# Varying an antibody Fv against a phage connector protein

The target is the phage gp6-like head-tail connector protein.

Target sequence (residues named without a prefix): MAEKVEKTADEILLEDILNELDITFADEGIKKKIKDIMQQGRGRLEELKGGEIDFAKEMTARTLLFSFCRYGRSNAIEQFEHDFSSQLTFFALNAAVSNMPKGEAADESKV

Starting Fv (heavy chain H: and light chain L:, each numbered sequentially): VH: QVQLVQSGAEVKKPGASVKVSCKAFGYTFTELSIHWVRQAPGQGLEWVGWIYPKSGATNYAQKFQGRVTMTRDTSISTAYMELSRLRSDDTAVYYCARRLRRVLGLAIWGQGTMVTVSS VL: DIQMTQSPSSVSASVGDRVTIACRASESNSLSFNWYQQRPGKAPQLLIYAASTLLSGVPSRFSGSGSGTDFTLTINSLQPEDFATYYCQQLGFFSYTFGGGTKLEIK

Predicted starting complex, target first:
């Protein structure tokens, strides 16, 4: 009998990032460092979108997050912004369109 | 209606800490970041940082790194900004603000909280 | 970090005049370039985002222009209610930088 241990979406995402960075064995200190970078990048991307991102399905955002983590591991976050400036702008513009549900006002001040 | 309501004015001595609250109304609090912006008397606007309430992720302006902590309580739709080791030049009105979903700018602002730091 | 230079620091003008306020960013990394109006004793109000897009409800006498590092806010046919301080803001991936402000005084 195999007991299935459910991982959170964040735990799965962290594991995927560690694999992408070729980190095959990580102690808890390394995992915490990468997790902190991941959460910083997630927060920025969700801020740009103006909402939650499903990084398992939203592949543009996922690619940006993985690249953010790669640059963050190398202490090169400023270079990430320069290298991905166009993709970040395009992501933010597309998110503004996507945040416009059919038949609902985009401006929440009306409530 | 969408609005942000902040805690009342504070008077503090140098070296103390202050914690300002910002309660959100009229929208799903976890979906959008809360920004903090301050303004010293007679001075311009200064961005302090943001918190994304869903994850608790934060980003602080370099000037405040190490002295500011932003937190939230999603059960009461409230964000907090705590500033420690206060100095007299931390005297300012502290605003919380958020963007609209389609707008990369701060369109919804709290009323501001005056924090006075004096010996 | 990006530096924002806003000019002039103050300007006096008459009702009906046209006023132009300028901002220069030290780097061309803006995801959105924004303009705010702040009336005395009030919180700032967003006027323009993405350099030139007016927020809903903002009068059409306000316009923004620019790209790269140089941006302007223009107010055509000044009204008495336009007496305020104006701030530019660059939104980058990491930080939000405000200009120093321009105080508009109506003669």

Nothing here is measured in an experiment; structures and binding effects alike are computational predictions.

## Trial 1: H:R99->M

Is the H:R99->M variant predicted to be the better binder?

Result: Yes, predicted far better. In CDR-H3, arginine hydrogen-bonds to the backbone of target E47 and L48, whereas methionine simply rests against E47. The pose shifts: H:W50 reaches Q40, H:Y52 meets G43 and H:K54 forms a salt bridge with E46, while H:L32 leaves G50. An uncharged, flexible side chain may let the Fv settle better along this helix. The change enters the parent sequence.

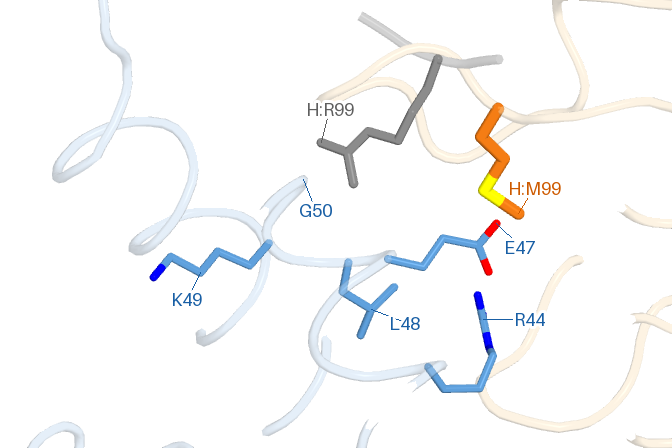
H:R99->M near E47 and L48, with the old side chain gray, the new one orange and target residues blue. Here and below, any dashes link polar atoms that lie close in one sampled model; some don't hold up in repeat predictions, and the text doesn't count them.

## Trial 2: H:R101->H and L:F94->N

How would you characterise the effect of H:R101->H with L:F94->N?

Result: Unfavourable; predicted binding suffers. Histidine touches G50 but loses arginine's hydrogen bond to that backbone and its contact with E104. In CDR-L3, asparagine keeps I77 and a backbone hydrogen bond to E81, but gives up Q40, R44 and F68. Either loss could be responsible, and neither change is kept.

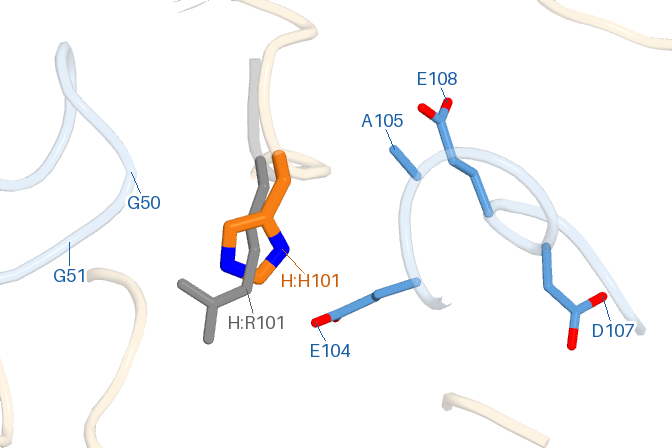
H:R101->H beside target G50, E104 and E108.

## Trial 3: L:F94->L

Is binding gained or reduced with L:F94->L?

Result: Neither; predicted binding is about unchanged. Leucine loses Q40 and R44 but still lies against F68, I77 and E81. Covering the hydrophobic F68 and I77 apparently needs no aromatic ring. The parent sequence stands.

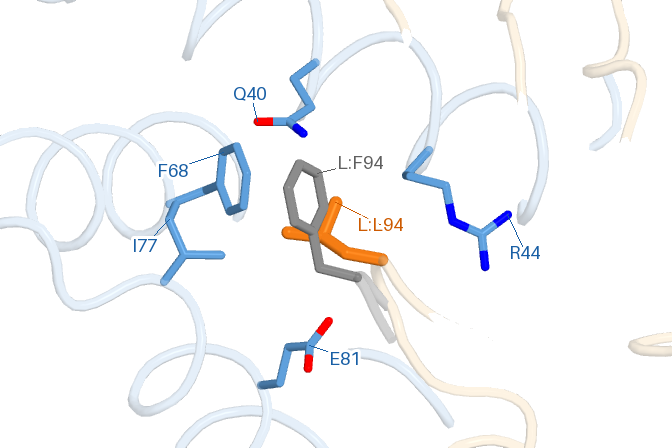
L:F94->L beside target F68, I77 and E81.

## Trial 4: L:F93->A

In your view, is L:F93->A a gain or a loss for binding?

Result: Seemingly a large loss, as modelled. This CDR-L3 phenylalanine nestles among R44, L45, L48, F68, F80, E81 and L88. Alanine retains the backbone hydrogen bonds to R44 and E81, but otherwise touches only E81. The likely cost is a largely hydrophobic pocket left empty. Phenylalanine stays.

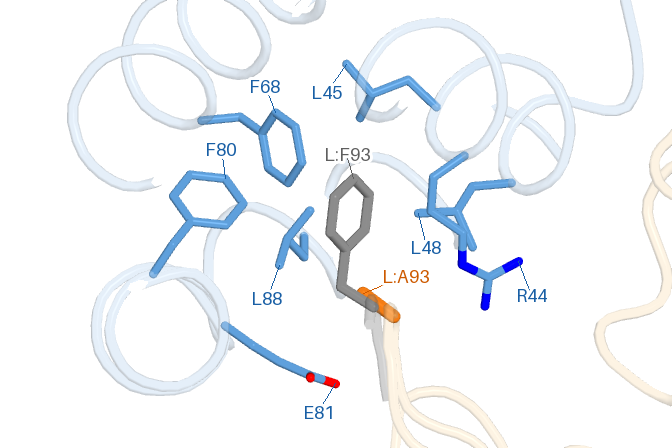
L:F93->A among target L45, L48, F68, F80 and L88.

## Trial 5: H:S33->R

Does H:S33->R affect how the Fv binds the target?

Result: It seems to; predicted binding weakens greatly. The CDR-H1 serine only grazes G43 and E47. With arginine, the complex cannot be placed reliably, so there are no new contacts to interpret. A long, charged side chain may not fit so near the helix. The change is dropped.

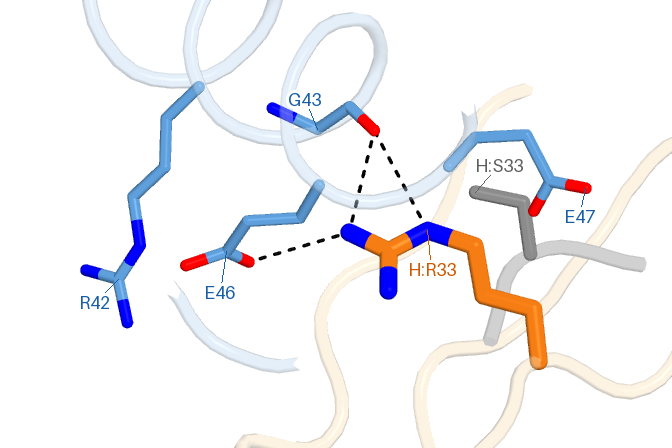
H:S33->R near target G43, E46 and E47.

## Trial 6: H:S33->L

Does H:S33->L confer improved recognition of the target?

Result: Yes, predicted recognition improves. Leucine sits against G43, R44 and E47, plausibly filling space that serine leaves open without adding a charge. H:Y52 also gains a hydrogen bond to R42, although H:W50 loses touch with R44. The parent sequence now carries H:M99 and H:L33.

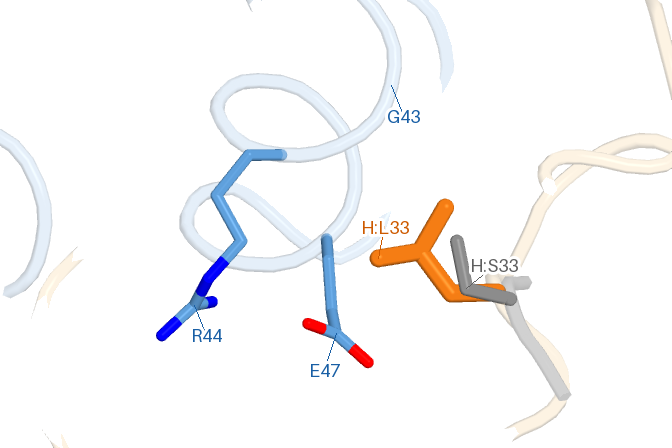
H:S33->L beside target G43, R44 and E47.

## Trial 7: H:R102->L

Is the H:R102->L variant predicted to bind better than the parent sequence?

Result: No, predicted comparable. At this CDR-H3 position, both side chains contact A96, N99 and M100. Arginine's hydrogen bond to the N99 backbone disappears, suggesting that neither it nor the charge is essential. The change is not adopted.

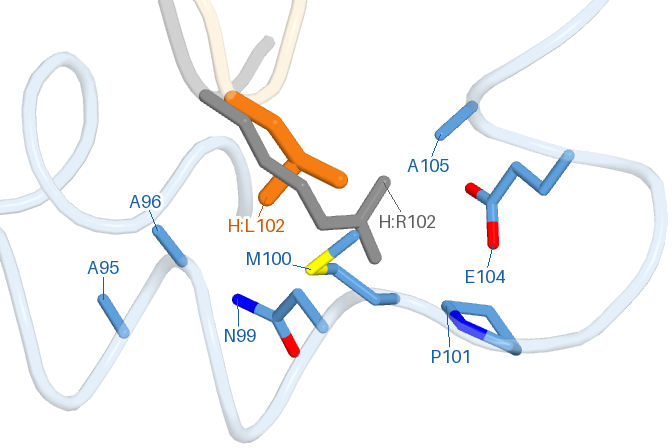
H:R102->L beside target A96, N99 and M100.

## Trial 8: H:K54->D and H:R102->T

What effect does H:K54->D with H:R102->T have on binding?

Result: Neutral; computed binding is essentially unaltered. In CDR-H2, lysine forms salt bridges with E46 and E52 but sits near the positive R42. Aspartate pairs with R42 but approaches the negative D10, so each charge meets both attraction and repulsion. Threonine keeps A96 and N99 while losing M100 and the hydrogen bond. The separate effects are unresolved, and neither change is kept.

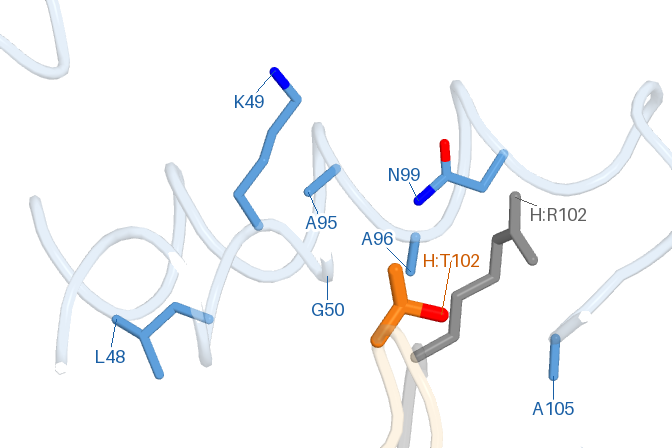
H:R102->T near target A96 and N99.

## Trial 9: H:R101->K

Does H:R101->K raise or reduce binding?

Result: Neither; the prediction is about the same. In the current parent sequence, arginine hydrogen-bonds to the G50 backbone and forms a salt bridge with E108. Lysine merely leans on G50, so those bonds seem dispensable, at least while the positive charge remains. Arginine is retained.

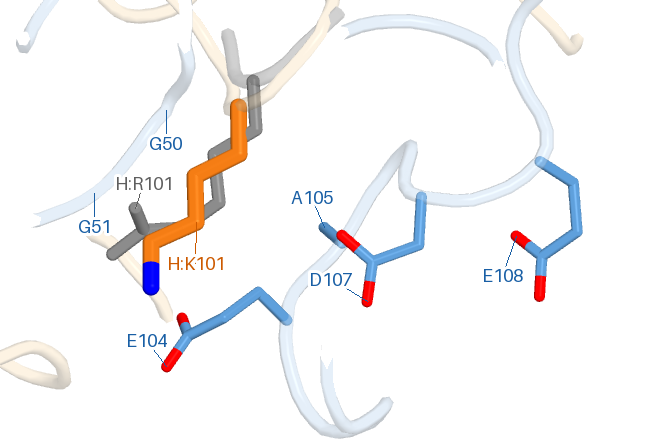
H:R101->K near target G50 and E108.

## Trial 10: H:R102->V

Would you call H:R102->V a gain or a loss?

Result: Seemingly neither; a predicted wash. Valine touches A95, A96 and N99, giving up M100 and the hydrogen bond to N99. This patch appears to accept a short, branched side chain as readily as a long one. The parent sequence stays the same.

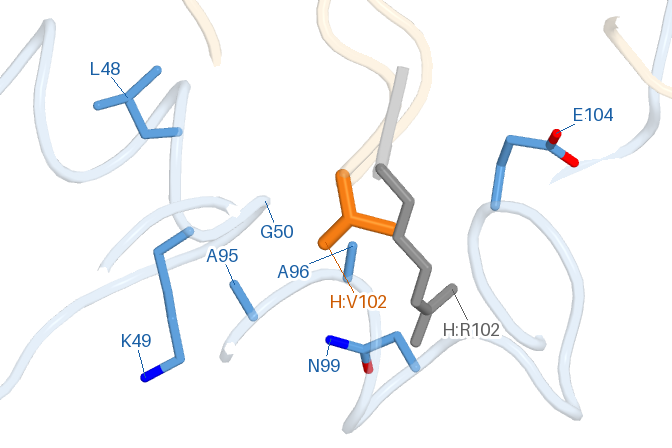
H:R102->V beside target A95, A96 and N99.

## Trial 11: H:R101->E and H:R102->N

Do H:R101->E and H:R102->N together affect binding?

Result: They seem to; modelled binding weakens sharply. The arginines reach G50, E108 and the patch around N99, but neither replacement holds a lasting contact. The pose shifts, and H:K54 loses its salt bridge with E52. Glutamate may be repelled by the acidic E104 and E108, though its effect cannot be separated from asparagine's. Both are discarded.

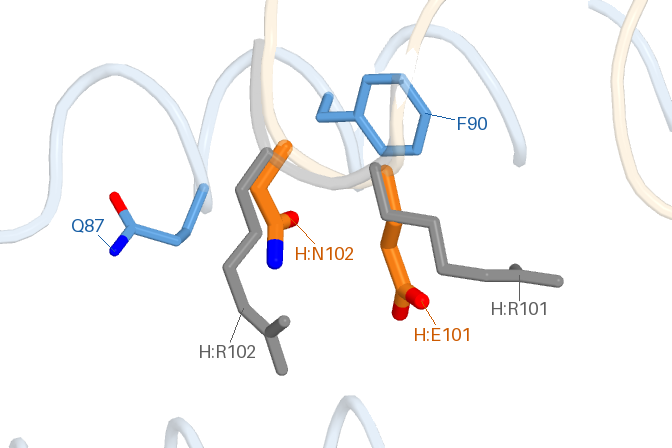
H:R101->E and H:R102->N with target Q87 and F90, the old binder laid onto the new pose.

## Trial 12: H:M99->Y

Does H:M99->Y improve recognition of the target?

Result: No, predicted recognition worsens greatly. Tyrosine contacts E47 as methionine does, but the pose moves. H:H35 loses its hydrogen bond to E47, H:L33 leaves G43 and H:W50 trades Q40 for R44, while L:F94 gains R44 and F80. The rigid ring may be too bulky for the seating that methionine allows. Methionine stays.

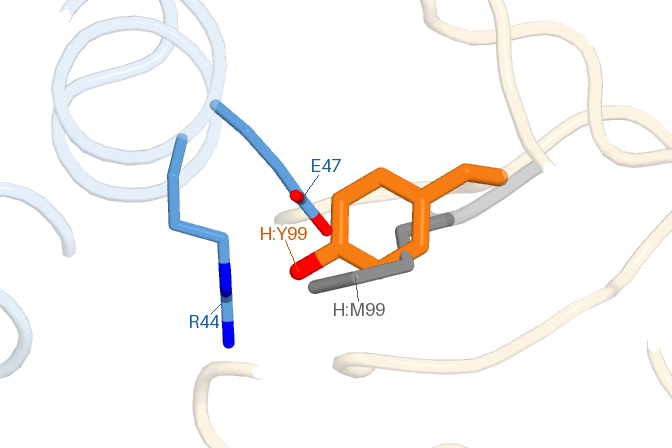
H:M99->Y beside target R44 and E47.

## Trial 13: H:R102->M

Is the H:R102->M variant expected to be the better binder?

Result: No, predicted comparable. Methionine preserves contact with A96 and N99, without arginine's hydrogen bond or its reach to M100. This again suggests a tolerant position, and the parent sequence stands.

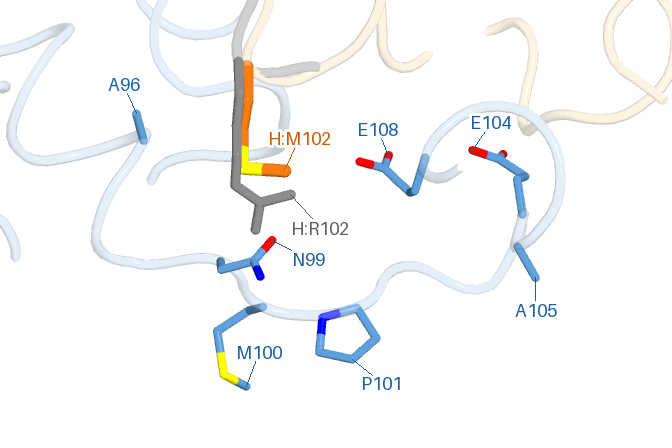
H:R102->M near target A96, N99 and M100.

## Trial 14: L:F94->Y

How would you describe the effect of L:F94->Y on binding?

Result: Neutral; predicted binding hardly differs. Tyrosine covers Q40, F68 and I77 like phenylalanine and adds a hydrogen bond to Q40. That bond may only repay the cost of taking the hydroxyl out of water. The change is not carried forward.

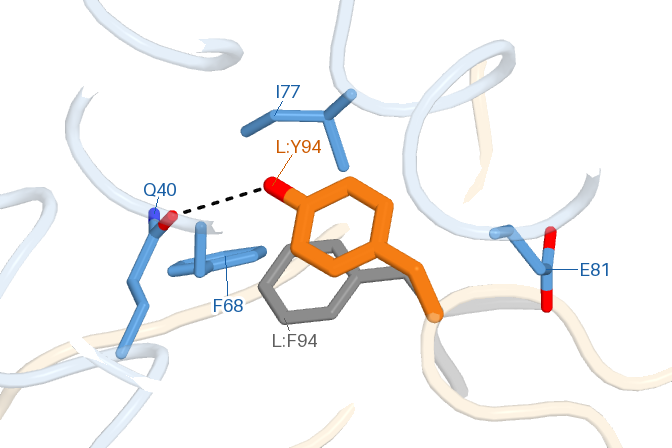
L:F94->Y beside target Q40, F68, I77 and E81.

## Trial 15: H:L33->I and L:F93->L

Is binding gained or reduced with H:L33->I and L:F93->L?

Result: Reduced, by prediction. H:I33 keeps the contacts with G43, R44 and E47. L:L93 holds its backbone hydrogen bonds but no longer reaches L45, L48 or F68. An underfilled pocket is the likelier cause, in line with trial 4, although isoleucine is not tested alone. Neither change is kept.

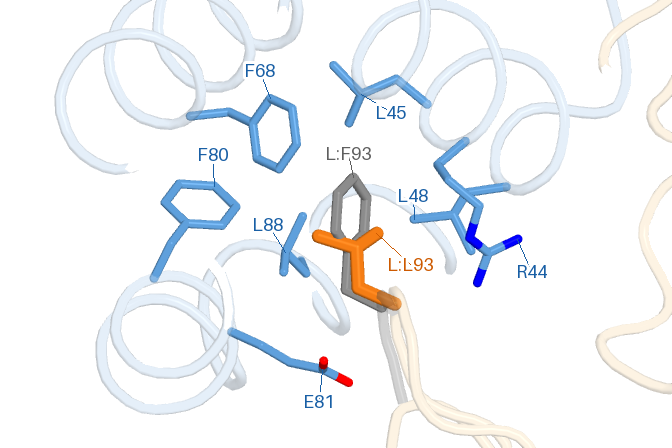
L:F93->L among target L45, L48, F68, F80 and L88.

## Trial 16: L:L31->I and L:Y96->F

In your view, is L:L31->I with L:Y96->F a gain or a loss?

Result: Seemingly a gain in predicted binding. In CDR-L1, isoleucine touches L48 and L88 just as leucine does. In CDR-L3, phenylalanine stays against R44 without tyrosine's hydrogen bond. Meanwhile H:W50 regains R44, L:F93 reaches G41, and a contact with E81 passes from L:F93 to L:F94. The changed residues' own contacts do not explain the gain, and neither can take sole credit. Both are kept.

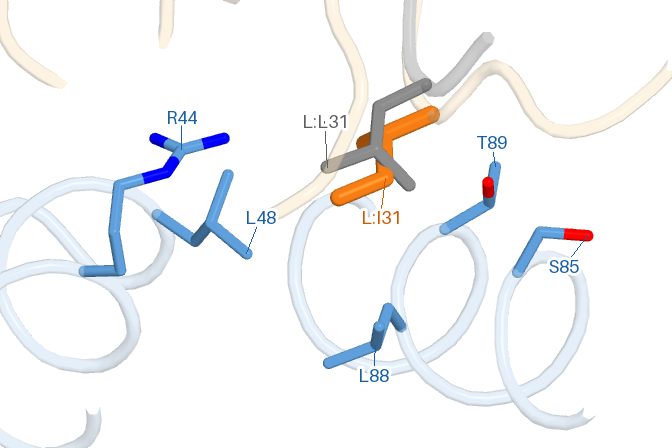
L:L31->I beside target L48 and L88.

## The resulting design and what the target wants

The best design combines H:R99->M, H:S33->L, L:L31->I and L:Y96->F, and is predicted to bind far better than the start.

Final sequence: VH: QVQLVQSGAEVKKPGASVKVSCKAFGYTFTELLIHWVRQAPGQGLEWVGWIYPKSGATNYAQKFQGRVTMTRDTSISTAYMELSRLRSDDTAVYYCARMLRRVLGLAIWGQGTMVTVSS VL: DIQMTQSPSSVSASVGDRVTIACRASESNSISFNWYQQRPGKAPQLLIYAASTLLSGVPSRFSGSGSGTDFTLTINSLQPEDFATYYCQQLGFFSFTFGGGTKLEIK

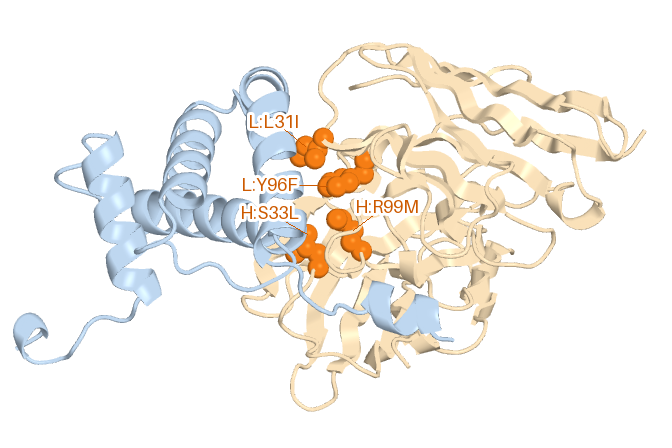
The whole final complex, with the target pale blue, the binder pale orange and side chains that differ from the start as orange spheres.

The predictions favor phenylalanine at L:93, filling the pocket lined by L45, L48, F68, F80 and L88. Beside it, L:94 can cover F68 and I77 with phenylalanine, leucine or tyrosine. Against the helix bearing G43, R44 and E47, they favor medium-sized nonpolar side chains: leucine at H:33 and methionine at H:99. L:I31 and L:F96 are favored as a pair, against L48, L88 and R44.

H:101 accepts arginine or lysine near the acidic E104 and E108, while H:102 tolerates varied side chains that stay against A96. The predictions argue against shrinking L:93, placing arginine at H:33, or using arginine or tyrosine at H:99. They also disfavor pairing H:E101 with H:N102, or H:H101 with L:N94.